# Review of a minibinder against tubulin-specific chaperone D

The target was tubulin-specific chaperone D from Cactaceae, possibly a single domain of it: MQSHAAAFCAGVLDSIKVELKGSKDFSKLYSGIAILGFIASISEPVNTEAFAHLLSFLGHRYPKIRKASAEQVYLVLLQNGNLVSEDKMEKALEIISETCWEGGIEEAKQQRLQLYEIAGLDPGPILKSTSTIPSRDGDRKQAVSDENASYAALVESTGF

The starting design was a 64-residue minibinder: NPEAAKYFLMMLELVIDFKEGKKTIEEAKSEFEKILESVEDSGAKIIVELLIKAAEKFIEKNSQ

Here is the predicted structure of the unmutated complex.
Amino acid sequence: MQSHAAAFCAGVLDSIKVELKGSKDFSKLYSGIAILGFIASISEPVNTEAFAHLLSFLGHRYPKIRKASAEQVYLVLLQNGNLVSEDKMEKALEIISETCWEGGIEEAKQQRLQLYEIAGLDPGPILKSTSTIPSRDGDRKQAVSDENASYAALVESTGF
Amino acid sequence: NPEAAKYFLMMLELVIDFKEGKKTIEEAKSEFEKILESVEDSGAKIIVELLIKAAEKFIEKNSQ
């Protein structure tokens, strides 16, 4: 029974990722965020993967989707103390509540990376599957290649 | 979200019934459609539609 539940949850996560990628349908995006929040609130091991995907929407191209994800992340953190260590919980909740998620996408992506670090999650695989360019690491520098990567990520975020 | 939890658990129960041989793939799909038809709230209907897509993909993959 539990192995069936875990396999089904993994299947749901894969399906939601496919359905929401590139979607312009806000009702579908909001619904997917709600499902991710539920899965993130239940049990190991699928809750961690669901949480990682939910965090990815904190850098979504649509400001309202970033805010909806932030609201869901906040609730999940309050309901599931296993996702972030107790000594880092206050910092995580502070980042969520104090960031203007409907503001600049680059600030949202920067704060999202901090949340991945606080949760002990590697953003690379998750952001690769939801974005074409992982660019957070070098965006504080003036390096030409880093600027090109940051520019490409910005164009994607503002594109179709 | 109580709607997401409710319908997730309903879909999970049907998937388990399929995996345990209590329902055929056709019976499970018929139950998914009955659930969708019973949903009156437009927001909840979208949640159910997403869950059904996932559940149907799951049982089709496991029906070889």
């Amino acid at each position: 029974m539990q192995s069936h539940a875990a396999a089904f949850c993994a299947g749901v996560l894969d399906s939601i990722k496919v359905e929401l990628k590139g979607s312009k349908d806000f009702s579908k995006l909001y619904s997917g965020i709600a499902i991710l929040g539920f899965i993130a609130s239940i049990s190991e091991p699928v809750n961690t993967e669901a949480f990682a995907h939910l965090l990815s929407f904190l850098g979504h191209r649509y400001p309202k989707i970033r805010k909806a994800s932030a609201e869901q992340v906040y609730l999940v953190l309050l309901q599931n103390g296993n996702l972030v260590s107790e000594d880092k919980m206050e910092k995580a909740l502070e980042i969520i509540s104090e960031t203007c998620w409907e503001g600049g996408i680059e600030e949202a992506k920067q704060q999202r990376l901090q949340l991945y670090e606080i949760a002990g999650l590697d953003p690379g695989p998750i952001l690769k599957s939801t974005s074409t360019i992982p660019s957070r690491d070098g965006d504080r520098k003036q390096a030409v290649s880093d600027e090109n990567a940051s520019y490409a990520a910005l164009v994607e975020s503002t594109g179709f | 979200n109580p709607e997401a939890a409710k319908y997730f658990l309903m879909m999970l129960e049907l998937v388990i019934d399929f995996k345990e041989g209590k329902k055929t793939i056709e019976e499970a799909k018929s139950e998914f459609e009955k659930i969708l038809e019973s949903v009156e709230d437009s927001g909840a209907k979208i949640i159910v539609e997403l869950l059904i897509k996932a559940a149907e993909k799951f049982i089709e993959k496991n029906s070889q």

The site was a helical surface with a hydrophobic middle formed by target F8, C9, V12, I35, F38 and I39. Target H4 and A5 lay at one edge, and E19, S27, K28 and S31 formed a polar rim at another. The binder met this surface with helices 1 and 3.

All structures and binding effects here were computed rather than measured, and may be mistaken. Each design was made from, and compared with, the best one so far, called the working design.

## Both helices around target A5 and F8

I16D yielded a binder predicted to grip the target far less firmly than the starting design. Binder I16, on helix 1, had rested against target M1. The aspartate only grazed target H4 and A5, and the binder shifted, giving up contacts with target A34 and F38 while picking up others at K28, S31 and I35. A short, charged side chain probably could not replace the nonpolar packing of isoleucine. The mutation was dropped.

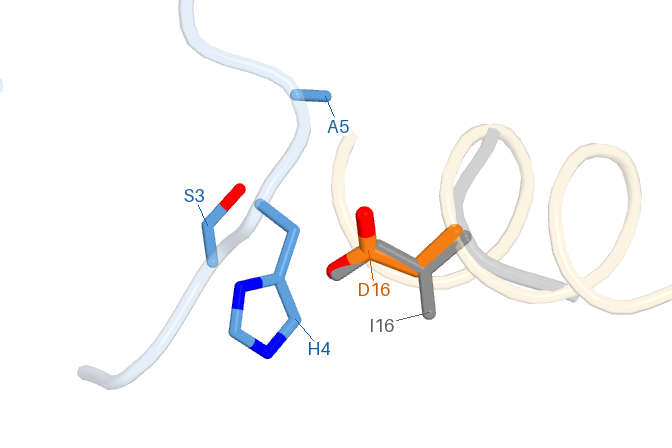
I16D near target S3, H4 and A5, with the old binder laid onto the new pose, the old side chain gray, the new one orange and target residues blue. These views use one predicted model apiece and draw its polar contacts as dashes; the text goes by what most predictions agree on, which may be fewer bonds.

Following A55L and F58K, both on helix 3, predicted affinity decreased sharply. Binder A55 had touched target F8, and binder F58 had covered target A7 and F8. With both replaced, the binder could not be placed reliably on the target. Leucine may have crowded a tight space, or lysine may have brought charge onto a nonpolar patch, but the two effects could not be separated. Neither mutation was kept.

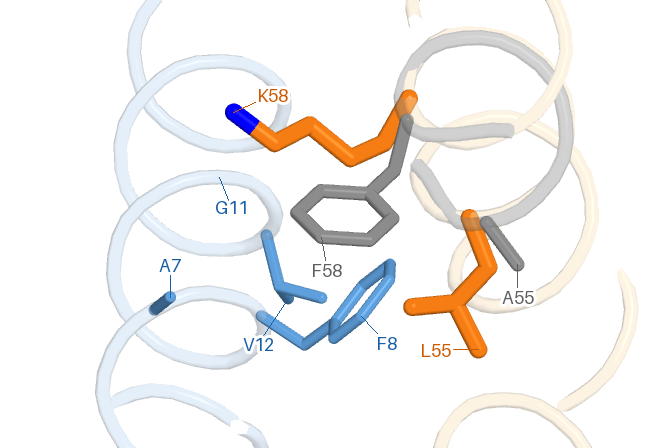
F58K and A55L beside target A7, F8, G11 and V12.

With L12Q and E49Q, the modelled complex was likely tighter than with the starting design. On helix 1, binder Q12 lay against target A5 and F8 just as leucine had, and binder I16 gained a contact with target A5. Position 49, on helix 3, had no lasting contact as either residue. The contacts did little to explain the gain or assign it to one mutation. Both entered the working design.

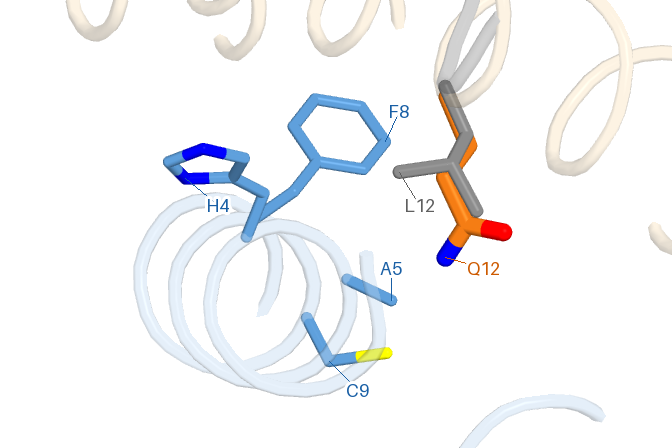
L12Q with target H4, A5, F8 and C9.

F8A greatly worsened predicted affinity. The binder's F8 had reached from helix 1 into the hydrophobic middle of the site, meeting target F8, C9, V12, F38 and I39. Alanine reached only target F38. Removing the ring probably left a gap where much nonpolar surface had been buried, and phenylalanine stayed.

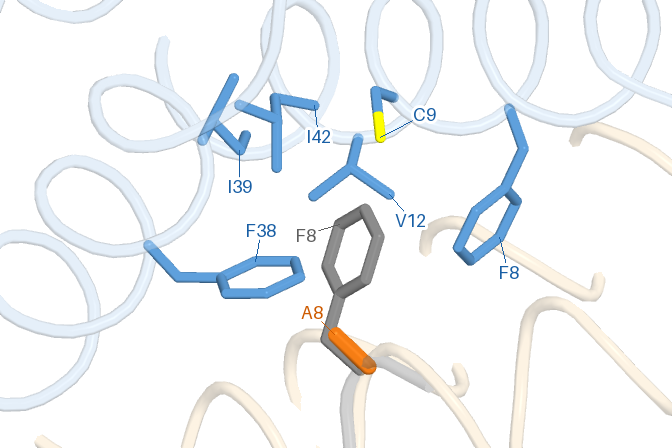
Binder F8A among target F8, C9, V12, F38, I39 and I42.

## The edge at target H4

For K19D, the prediction was that binding went down steeply. Binder K19, on helix 1, had leaned on target H4. Aspartate formed a hydrogen bond to that histidine, but binder I16 lost target A5, and binder I46 traded target S31 for K28. A hydrogen bond at an edge competes with water, and this one apparently did not repay the packing lost with the longer side chain. The working design was unchanged.

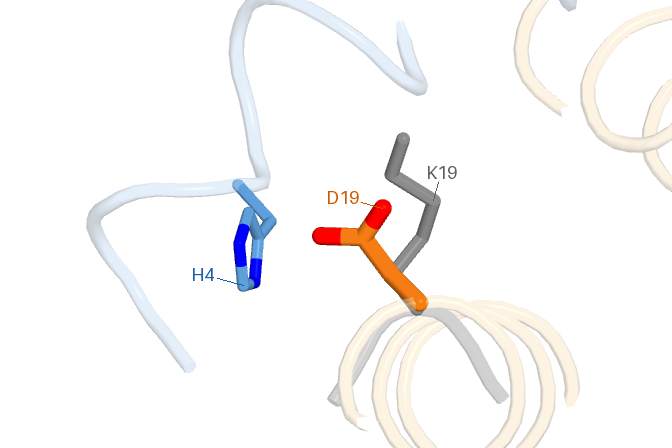
K19D next to target H4.

K19M came out as probably tighter than the working design in the modelled complex. Methionine rested on target H4, as lysine had. It offers similar reach without a charge, so together with the aspartate result this suggested that the histidine was better served by a long, neutral partner. K19M was carried forward.

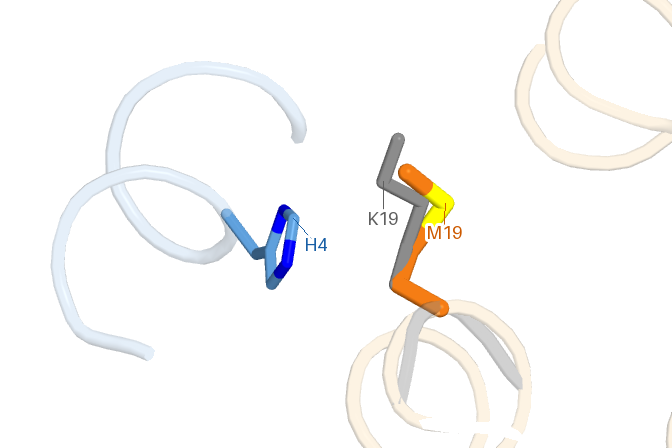
K19M next to target H4, with the old binder superimposed on the new pose.

## The hydrophobic middle

A55G gave a binder expected to hold the target less firmly than the working design. The methyl group of binder A55 had sat against target F8, which glycine scarcely reached. Glycine also tends to destabilize helices, so both lost packing and a more flexible helix 3 were plausible causes. Alanine was retained.

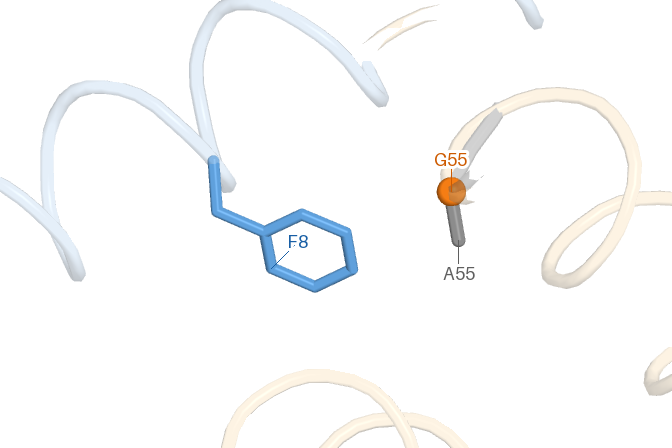
A55G opposite target F8.

Predicted affinity was about maintained after F8L and E60N. Leucine at binder position 8 still met target F38 and I39, though no longer target F8, C9 or V12. Position 60, on helix 3, had no stable contact before or after. Set beside F8A, this suggested that hydrophobic bulk mattered more at position 8 than an aromatic ring, assuming E60N hid no loss. Neither mutation was adopted.

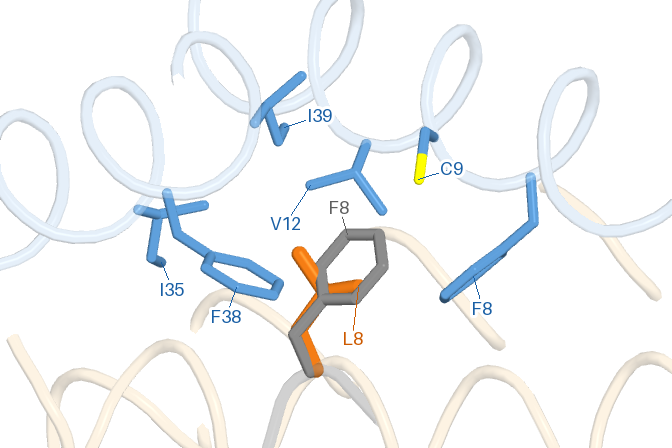
Binder F8L among target F8, C9, V12, I35, F38 and I39.

The complex bearing Q12N and F58L was computed to be far looser than that of the working design. The binder took a different pose: its residue 12 left target A5 and F8 for F38, and its residue 58 left target A7 and F8 for H4. Shortening side chains on both helices may have undone the hold around target F8, though neither mutation could be blamed alone. Both were discarded.

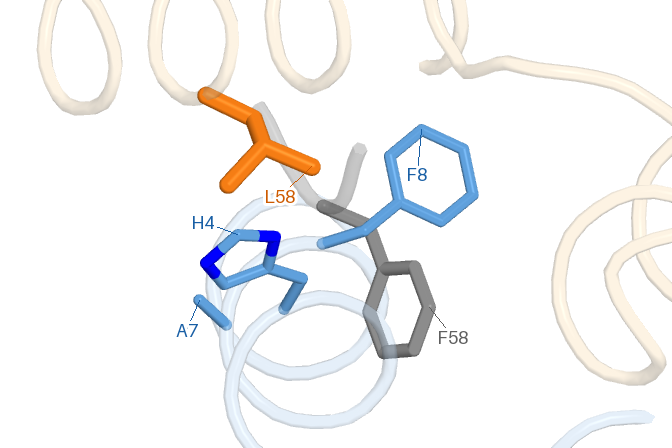
F58L near target H4, A7 and F8, with the old binder laid onto the new pose.

Q12A with E56R left predicted affinity about where it was. Binder A12 kept target F8 but lost target A5, while binder F8 lost target I39 and binder L9 lost target F38. Position 56, on helix 3, made no regular contact with either charge. The glutamine amide at position 12 therefore seemed dispensable, but the pair brought no gain and was set aside.

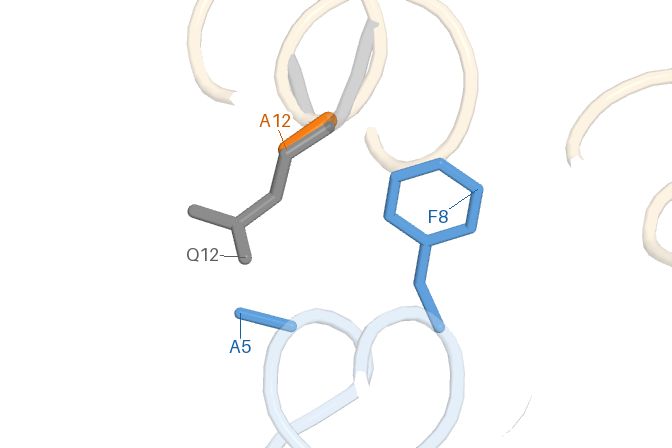
Q12A beside target A5 and F8.

## The flanks at target S31 and F38

The call for K23I with I46T was that predicted binding stayed flat. Binder position 23, in a loop, did not engage the target as either residue. On helix 3, T46 met target S27 and S31 just as isoleucine had. Threonine is also branched close to the backbone, and its hydroxyl was probably easy to accommodate beside serines. The working design kept K23 and I46.

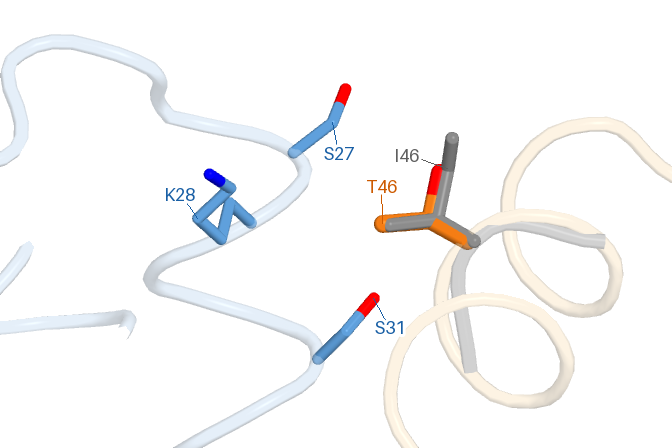
I46T with target S27, K28 and S31.

A5Y with Q12M was probably indistinguishable from the working design in predicted binding. Binder Y5 stayed on target F38, and binder M12 on target A5 and F8. Elsewhere, the binder's N-terminal residues let go of target A34 and I35, while binder A4 gained target F38, binder F8 gained target I42 and binder I47 gained target A34. These exchanges may have cancelled out. Neither mutation went forward.

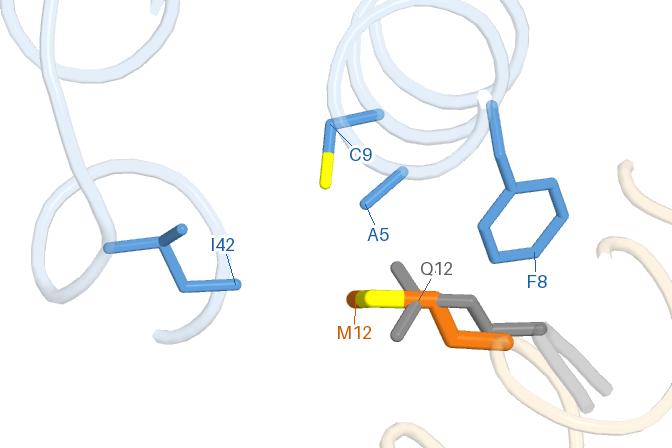
Q12M with target A5, F8, C9 and I42.

## Along the target helix from F8 to E19

K57W and F58L produced a binder predicted to grip less firmly than the working design. Binder K57 had only brushed target S15, whereas tryptophan settled on target G11. Binder L58 kept target F8 but exchanged A7 for G11. New contacts included a hydrogen bond from binder Q12 to the backbone of target A5, yet binder L50 lost target I16 and binder A55 lost target F8. Every design that replaced binder F58 had fared worse, which hinted that its ring mattered, although it was never changed alone. The pair was dropped.

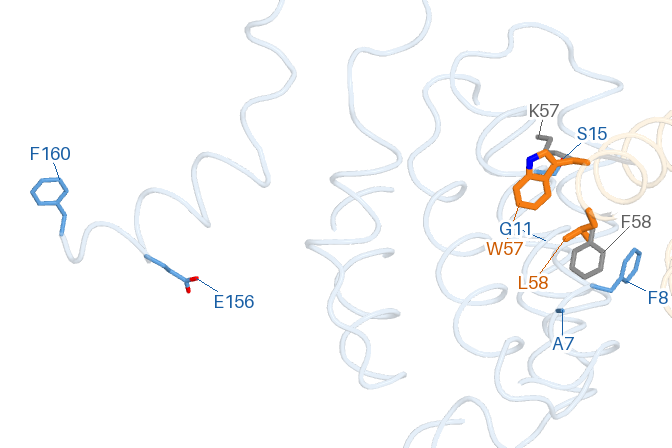
F58L and K57W with target A7, F8, G11, S15, E156 and F160.

Computed affinity decreased following A54Y. Binder A54, on helix 3, had fitted against target V12, and tyrosine spread over target F8, G11 and V12. The binder shifted, its M11 came off target F8, and its N1 and A4 came off target A34, though other contacts formed at target K28, S31 and I35. The large ring probably wedged into a place where the helices lay close, so touching more residues did not help. Alanine stayed.

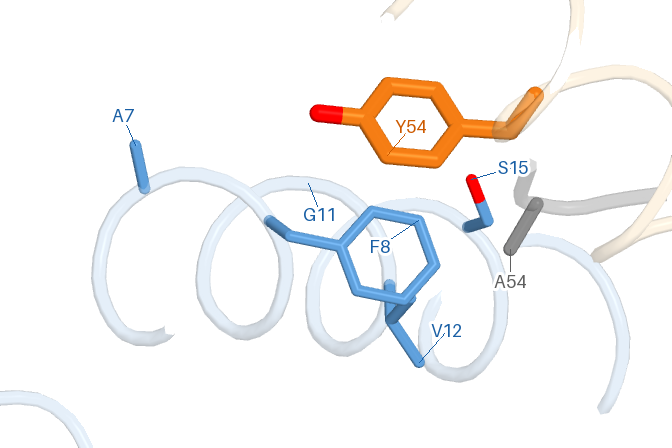
A54Y against target A7, F8, G11, V12 and S15.

The modelled complex carrying N1S and K53L was likely tighter than that of the working design. Binder N1 had rested on target A34, while serine only skimmed target A34 and Q72. On helix 3, K53 had both lain against target E19 and formed a salt bridge with it; leucine kept only the packing. Exposed salt bridges often contribute little, which may be why this one could be spared, but the contacts did not explain the gain or show which mutation caused it. Both joined the working design.

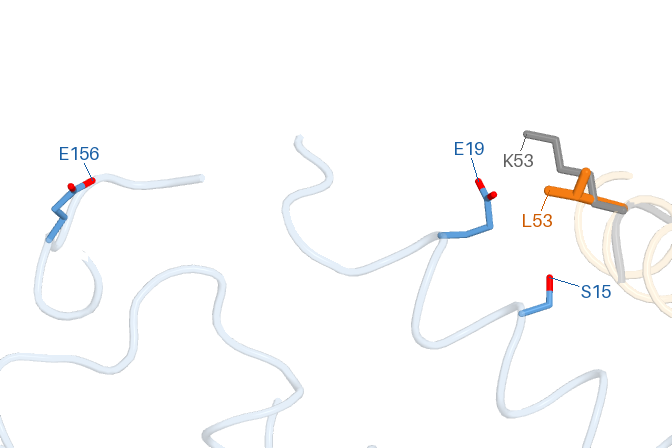
K53L near target S15, E19 and E156.

With M11V and I25K, expected affinity held roughly steady. Valine at binder position 11, on helix 1, preserved methionine's contact with target F8, so a smaller hydrophobic residue appeared to suffice. Position 25, on helix 2, had no persistent target contact in either form. Neither mutation was kept.

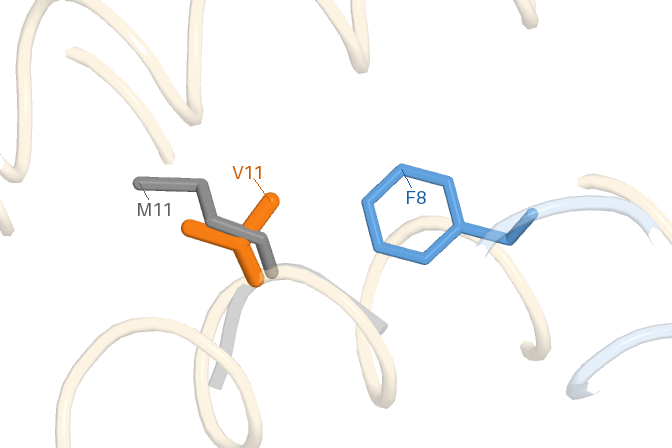
M11V beside target F8.

## The whole interface

The best design overall carried N1S, L12Q, K19M, E49Q and K53L: SPEAAKYFLMMQELVIDFMEGKKTIEEAKSEFEKILESVEDSGAKIIVQLLILAAEKFIEKNSQ

It was predicted to bind far better than the starting design, and its interface was modelled with confidence.

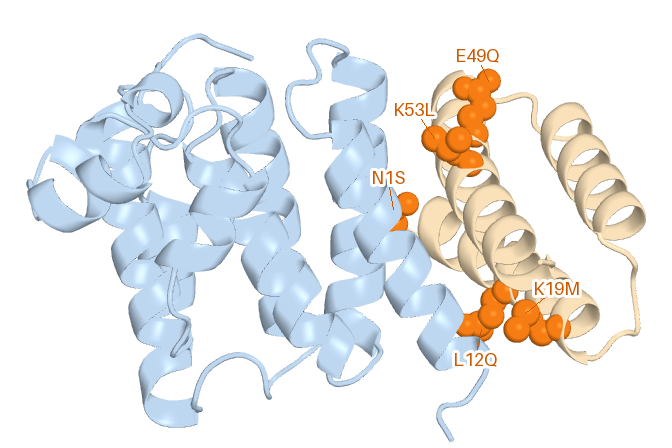
The whole final complex, with the target pale blue, the binder pale orange and the side chains that differ from the start as orange spheres.

The predictions favored a binder that enclosed target F8 between helices 1 and 3 and filled the hydrophobic surface beside it. Binder position 8 needed a bulky nonpolar side chain, with phenylalanine or apparently leucine serving. Alanine suited positions 54 and 55, and phenylalanine was the safest choice at 58, on evidence from paired mutations only. Binder V15 also touched target F8, and binder I47, L50 and L51 covered target I35, but these were never varied.

At the edges, the predictions favored a long, neutral side chain at binder position 19, against target H4, and isoleucine over aspartate at 16. Binder Q12 and L53 each arrived in a favorable pair, so neither earned sole credit. Positions 5, 11, 12 and 46 accepted some substitutions without predicted benefit.

The changes to avoid were aspartate at binder position 16 or 19, alanine at 8, glycine at 55, a large ring at 54, and probably loss of the ring at 58. A new hydrogen bond or a broader contact did not raise predicted affinity when existing packing was disturbed along with it.